# Fitting an antibody to alpha-tectorin

How do you cover a patch of exposed aromatic rings while also satisfying the charges around its edge? That is the problem posed by this site on a domain of chicken alpha-tectorin (UniProt Q9YH85). All structures and binding outcomes here are computed, not measured.

Our target: ASCIVSGYGHYLTFDGFSFDFQSSCALVLCTTIHGACERSDTFPTFTVTVTAKNEDRDTSLACVVKQVEVEVFNYYIVIHRAYKYTVMINNERLYLPLKLGQGKVNIFAFGFHIVVETDFGLKVVYDWKTFLSVTIPRSFQNLTYGLCGRYNGNPDDDLVAAGGTPRFGVTDFVQSWAKRDTFCR

Our starting antibody Fv: VH: QVQLVQSGAEVKKPGSSVKVSCKASGYTFSSYFMSWVRQAPGQGLEWIGGIIPEFGYANYNAKFQGRVTITVDKSTTTAYMELSSLRSEDTAVYFCAREPGRSYPYYMDVWGQGTTVTVSS VL: DIQMTQSPSSLSASVGDRVTITCKASQSIDSYVAWYQQKPGKAPKFLIYAASSLQSGVPDRFSGSGSGTDFTLTISSLQPEDFATYFCQQSYDNPYTFGQGTKLEIK

Predicted structure:
Amino acid sequence: ASCIVSGYGHYLTFDGFSFDFQSSCALVLCTTIHGACERSDTFPTFTVTVTAKNEDRDTSLACVVKQVEVEVFNYYIVIHRAYKYTVMINNERLYLPLKLGQGKVNIFAFGFHIVVETDFGLKVVYDWKTFLSVTIPRSFQNLTYGLCGRYNGNPDDDLVAAGGTPRFGVTDFVQSWAKRDTFCR
Amino acid sequence: QVQLVQSGAEVKKPGSSVKVSCKASGYTFSSYFMSWVRQAPGQGLEWIGGIIPEFGYANYNAKFQGRVTITVDKSTTTAYMELSSLRSEDTAVYFCAREPGRSYPYYMDVWGQGTTVTVSS
Amino acid sequence: DIQMTQSPSSLSASVGDRVTITCKASQSIDSYVAWYQQKPGKAPKFLIYAASSLQSGVPDRFSGSGSGTDFTLTISSLQPEDFATYFCQQSYDNPYTFGQGTKLEIK
């Protein structure tokens, strides 16, 4: 299944629920790490985080994806649109393509996109501008949280806040998944 | 060995559409981005768009917004470019060209022979 | 769109001459430039990627240089088969764009 972030702050969850929201905060799109009782010994753990920014555009809804972060295995991967064709891996900037851990993580350019893929089927595709997709295999059903929802075939329960409580609106849901920075809103 | 073979020349009237095919052989089709580039008589080269066959994601030059569709058929290793609402200035030779995926840097290493499209009233 | 401006538009030279073709980008594109050769009635032929990296099988009389906005293709000693039109292309951003071409003719 795929979760999509597209221009103008549009989000489509794994279960097909869509919503619009503009934020400059770093937002957790998809994580397998939630609370104290995660099942990391059965499946690989990962977190994908997106940061958007308004650019000088003709409309108030024009947003770009400024940065994508992928935490997986012992790698902290940062992809920033200002530094095309490179990524930060554990605070070291490296040029594409990259093969980490003898193929556990592959990072490469393809067309106008950067692709991060793992040996367990996580795939992150980003066009350096407005399009980001996160694809995970069916084996992660009911194992994920974040703005991409629960991946359980039910779009009605995709809006679970980071604290595990039901939310009453999109704003509260999105803000609950923000990685807090005092300068983001 | 590695070949891109395009469909034959076309003569079209303004307002109609054209669909050019590009049959690839001799390599792993899904591993290479496929671009379409045109060249009007006596003119330079103009990129139209391209597609990542593995994912089906296409990118277009905004100049052709709404008039071009690029697709692939992975089972026949064939790419297609369809340009609609043709105008006389669309008269050109249309090339497909591949570029390596999964590696840097980007360049179009193998080109098709070209397909001449003539738009005349 | 990133504009690629080539100069000169045409050039007359003799076999054995050293020629230089320049290409200027409208913004910094790091080294994401390729160079192509095109003969009449033929598809372009790839020569150089990443501004300076020569494709396997291309004669070493061809060289490229540059970074940022200013790029150069040099042919150190022209051969009869080198008379063609040359294009630069940026691959930094969508859409890919080409210079207008430099026609290299025999004097």

Numbering runs sequentially along each chain, without an antibody scheme. Antibody residues are marked heavy or light, and all others belong to the target.

1. Computed for light Y32→L/D93→Q: weaker binding to the target. The leucine still rests against target Y85, but neutral glutamine cannot keep the aspartate's salt bridge to K84. Light Y92 also loses its backbone hydrogen bond to K84 and its packing against Y85. New heavy-chain contacts apparently fail to compensate, and we keep the starting design.

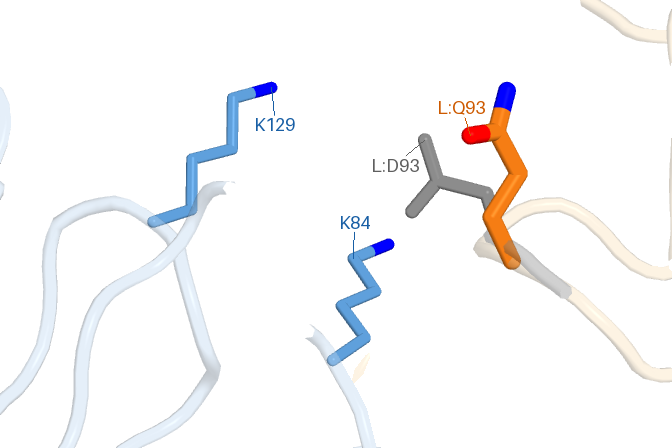
Light D93→Q, with the old side chain in gray, the new one in orange, and target K84 and K129 in blue. Only one of the repeated predictions is pictured each time, with dashes for its possible hydrogen bonds; the text goes by what most predictions agree on, which may be fewer bonds.

2. We alter the binder by heavy I52→V/R102→N, and its predicted grip loosens greatly. Originally, the isoleucine lies against target F110 and H113, while the arginine leans on F108 and pairs with E117. This candidate cannot be placed reliably on the target. Shorter side chains and a lost charge are plausible causes, but we cannot separate the replacements, and we keep neither.

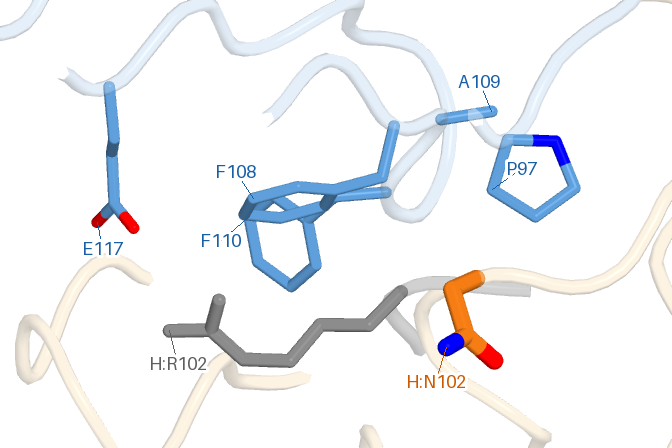
Heavy R102→N with target F108, A109, F110 and E117.

3. The heavy F55→W/Y107→G candidate is predicted to associate more readily than the starting design. The larger ring keeps target V115 and trades K123 for F110, while heavy position 107 has no lasting contact before or after. Heavy R102 now reaches F110, heavy S103 bonds backbone to backbone with A109, and heavy P105 takes over from heavy Y106 against Y85. The salt bridge from heavy E54 to K123 disappears. Perhaps tryptophan covers the hydrophobic patch better, or glycine lets its loop settle differently. We carry both forward.

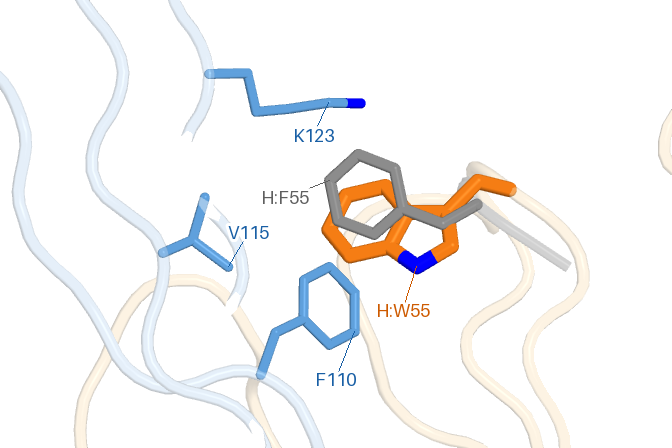
Heavy F55→W with target F110, V115 and K123.

4. After heavy S31→D/W55→F/Y104→W, the antibody is expected to bind about as before. The smaller ring at heavy 55 leaves target F110 and V115 for K123 and V125, and heavy E54 regains its salt bridge. Heavy W104 settles against P97, while heavy 31 still only grazes F110. Gains and losses may cancel, and we adopt nothing.

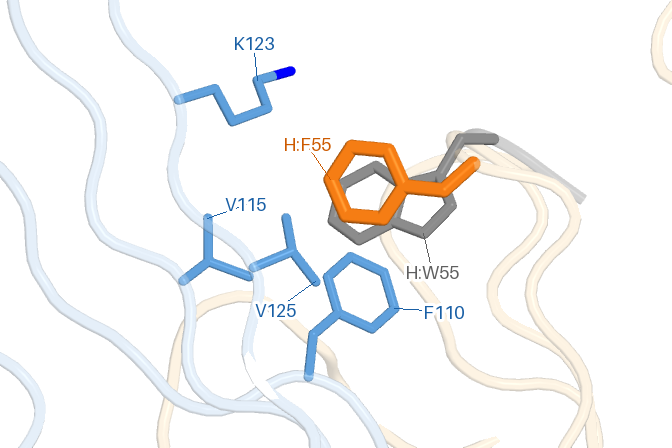
Heavy W55→F with target F110, V115, K123 and V125.

5. For heavy W55→F/light S91→L, computed binding is essentially unaltered. Phenylalanine holds on to target V115 and exchanges F110 for K123. Light 91 merely brushes Y85, as either serine or leucine. The best design so far remains candidate 3.

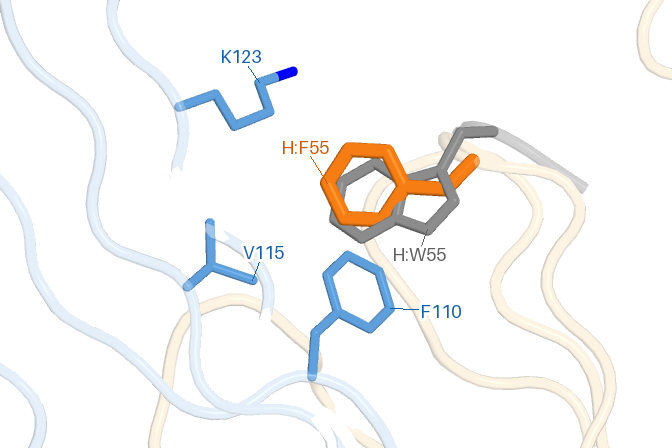
Heavy W55→F with target F110, V115 and K123.

6. We make the replacements heavy W55→F/light V33→L/light A34→N, and the modelled grip stays about the same. Neither light position engages the target steadily. Phenylalanine again sits against V115 and K123, and the restored salt bridge from heavy E54 may offset the lost contact with F110. We stay with candidate 3.

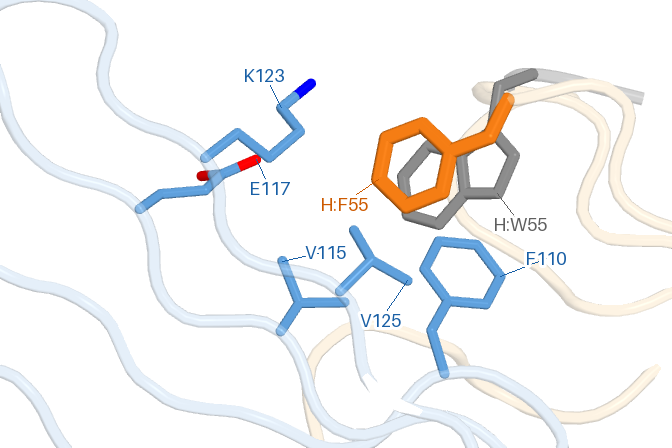
Heavy W55→F with target F110, V115, E117, K123 and V125.

7. The heavy S31→D/heavy W55→F/light D30→Y candidate is predicted to associate about as readily as the best design so far. Light 30 gives up its hydrogen bond to target Y95, which suggests that this bond is dispensable. Heavy F55 lies against V115 and V125, heavy E54 pairs with K123, and heavy 31 stays peripheral. Nothing carries forward.

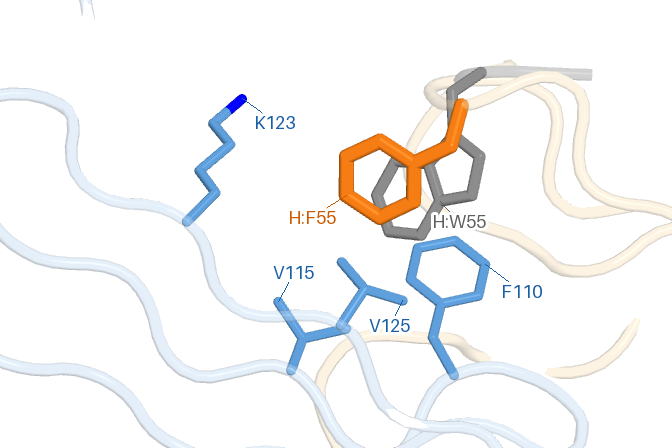
Heavy W55→F with target F110, V115, K123 and V125.

8. After heavy S31→D/light S91→L, the antibody is expected to bind more tightly. The contacts do not explain this. The two positions still only skim target F110 and Y85, respectively, while heavy F33 leaves F112 and light Y92 loses its backbone bond to K84. Each replacement has already appeared alongside heavy W55→F without benefit, so losing the tryptophan may have masked a gain. This becomes the best design so far.

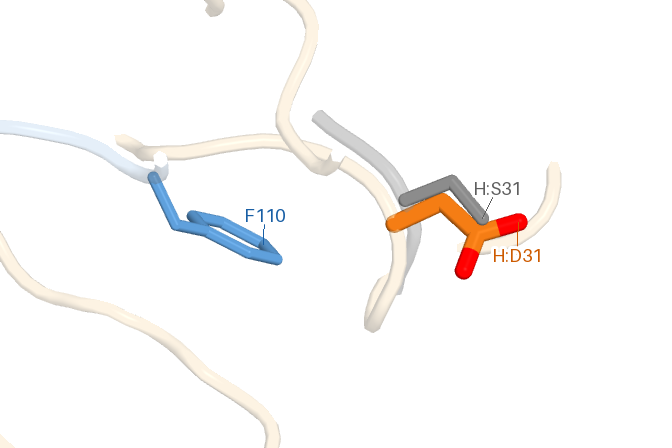
Heavy S31→D with target F110.

9. Computed for heavy S103→T: much the same binding. Both residues form a backbone hydrogen bond with target A109, an interaction that threonine's extra methyl group need not disturb. We retain candidate 8.

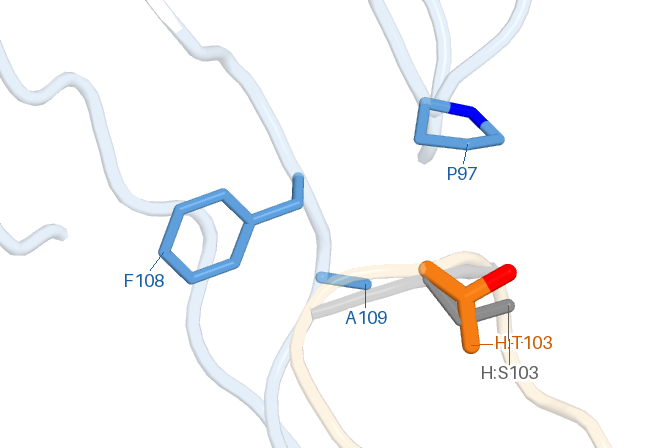
Heavy S103→T with target P97, F108 and A109.

10. The binder is altered by heavy D31→S/S103→T/Y106→L, and its predicted grip hardly changes. The bond to target A109 persists, heavy 31 still grazes F110, and heavy 106 has no stable partner in either form. Heavy Y57 and heavy N59 pick up contacts with H113, to no evident net advantage. Candidate 8 stands.

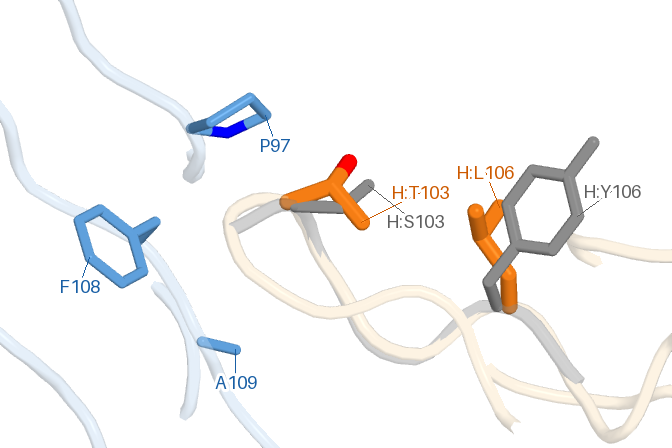
Heavy S103→T/Y106→L with target P97, F108 and A109.

11. The heavy A58→T/S103→T candidate is modelled as associating slightly more readily than the best design so far. Heavy 58, previously without a steady contact, now brushes target H113. On either side of it, heavy Y57 gains packing against H113 and S133, and heavy N59 hydrogen-bonds to H113. Since heavy S103→T alone makes little difference, heavy A58→T probably tips the balance, perhaps by positioning its neighbours. Notice, though, that their H113 contacts also appear in candidate 10 without a gain. We keep both replacements.

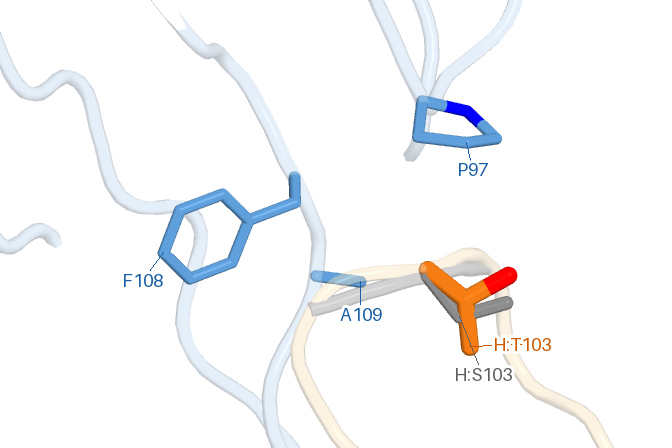
Heavy S103→T with target P97, F108 and A109.

12. After heavy Y104→M/light D30→F/light Y96→D, we expect binding much as before. Methionine makes fuller contact with target P97, and light L91 gains a backbone hydrogen bond to Y85, but the bond from light 30 to Y95 goes. Light 96 still meets F112, even as aspartate. We stay with candidate 11.

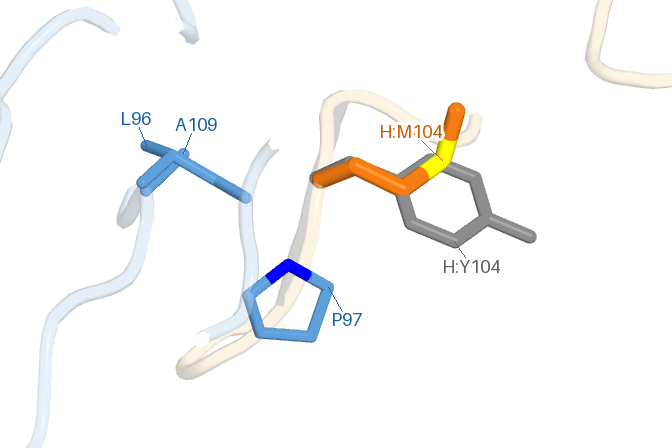
Heavy Y104→M with target L96, P97 and A109.

13. For heavy W55→F/T103→S/Y106→L, computed binding is slightly weaker. Tryptophan here spans target F108, V115 and K123, whereas phenylalanine reaches K123 and V125. Heavy Y57 also slips off H113, although heavy E54 recovers its salt bridge. Contacts at the other two replaced positions are unchanged, so reduced hydrophobic coverage is a plausible but unproven cause. Candidate 11 stays.

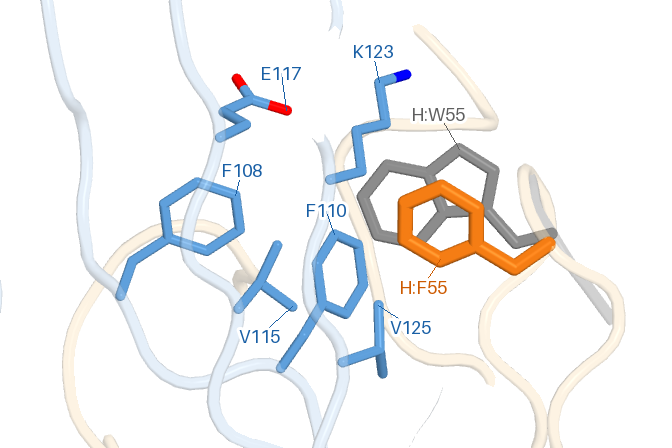
Heavy W55→F with target F108, V115, K123 and V125.

14. We alter the binder by light Y92→L, and its predicted grip is roughly maintained. Tyrosine lies against target K84 and Y85, with a backbone bond to the latter, while leucine only skims those two and F112. Elsewhere, packing is gained at P97 and Y95 and lost at F108 and S133. The ring seems replaceable, but with no gain we leave it in place.

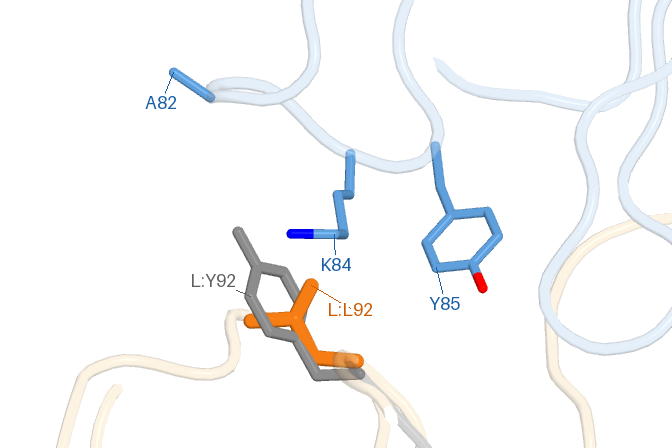
Light Y92→L with target A82, K84 and Y85.

The overall best is candidate 11, carrying heavy S31→D/F55→W/A58→T/S103→T/Y107→G and light S91→L. It is predicted to bind far better than the starting design, and its interface is modelled with confidence.

Its sequence: VH: QVQLVQSGAEVKKPGSSVKVSCKASGYTFSDYFMSWVRQAPGQGLEWIGGIIPEWGYTNYNAKFQGRVTITVDKSTTTAYMELSSLRSEDTAVYFCAREPGRTYPYGMDVWGQGTTVTVSS VL: DIQMTQSPSSLSASVGDRVTITCKASQSIDSYVAWYQQKPGKAPKFLIYAASSLQSGVPDRFSGSGSGTDFTLTISSLQPEDFATYFCQQLYDNPYTFGQGTKLEIK

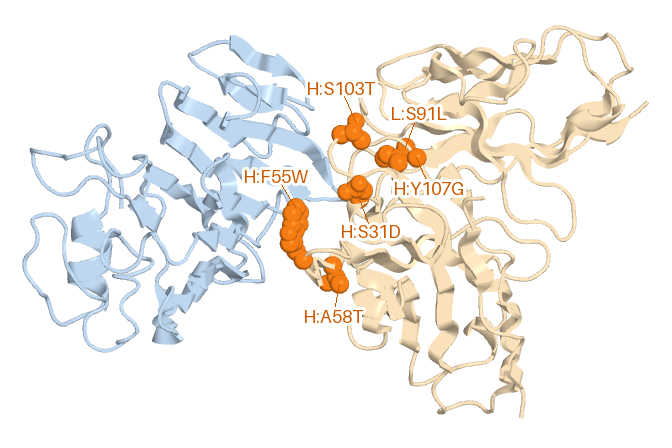
The final complex, with the target in pale blue, the antibody in pale orange, and side chains that differ from the start as orange spheres.

So what does this target want? The predictions favor broad hydrophobic cover across its exposed rings: heavy F33 and heavy I52 on F110, heavy W47 and light Y96 on F112, and heavy Y57 across H113, V125 and F131. They lean toward tryptophan at heavy 55, over V115, although that choice is never tested alone. Around the edge, they favor an arginine at heavy 102 facing E117, an acid at light 93 facing K84, packing against Y85, and a backbone at heavy 103 that can bond to A109.

They tolerate more variety at heavy 104 and at light 30, 92 and 96. What they chiefly discourage is removing the charged partner of E117 or K84 while also trimming a side chain that covers the target's rings.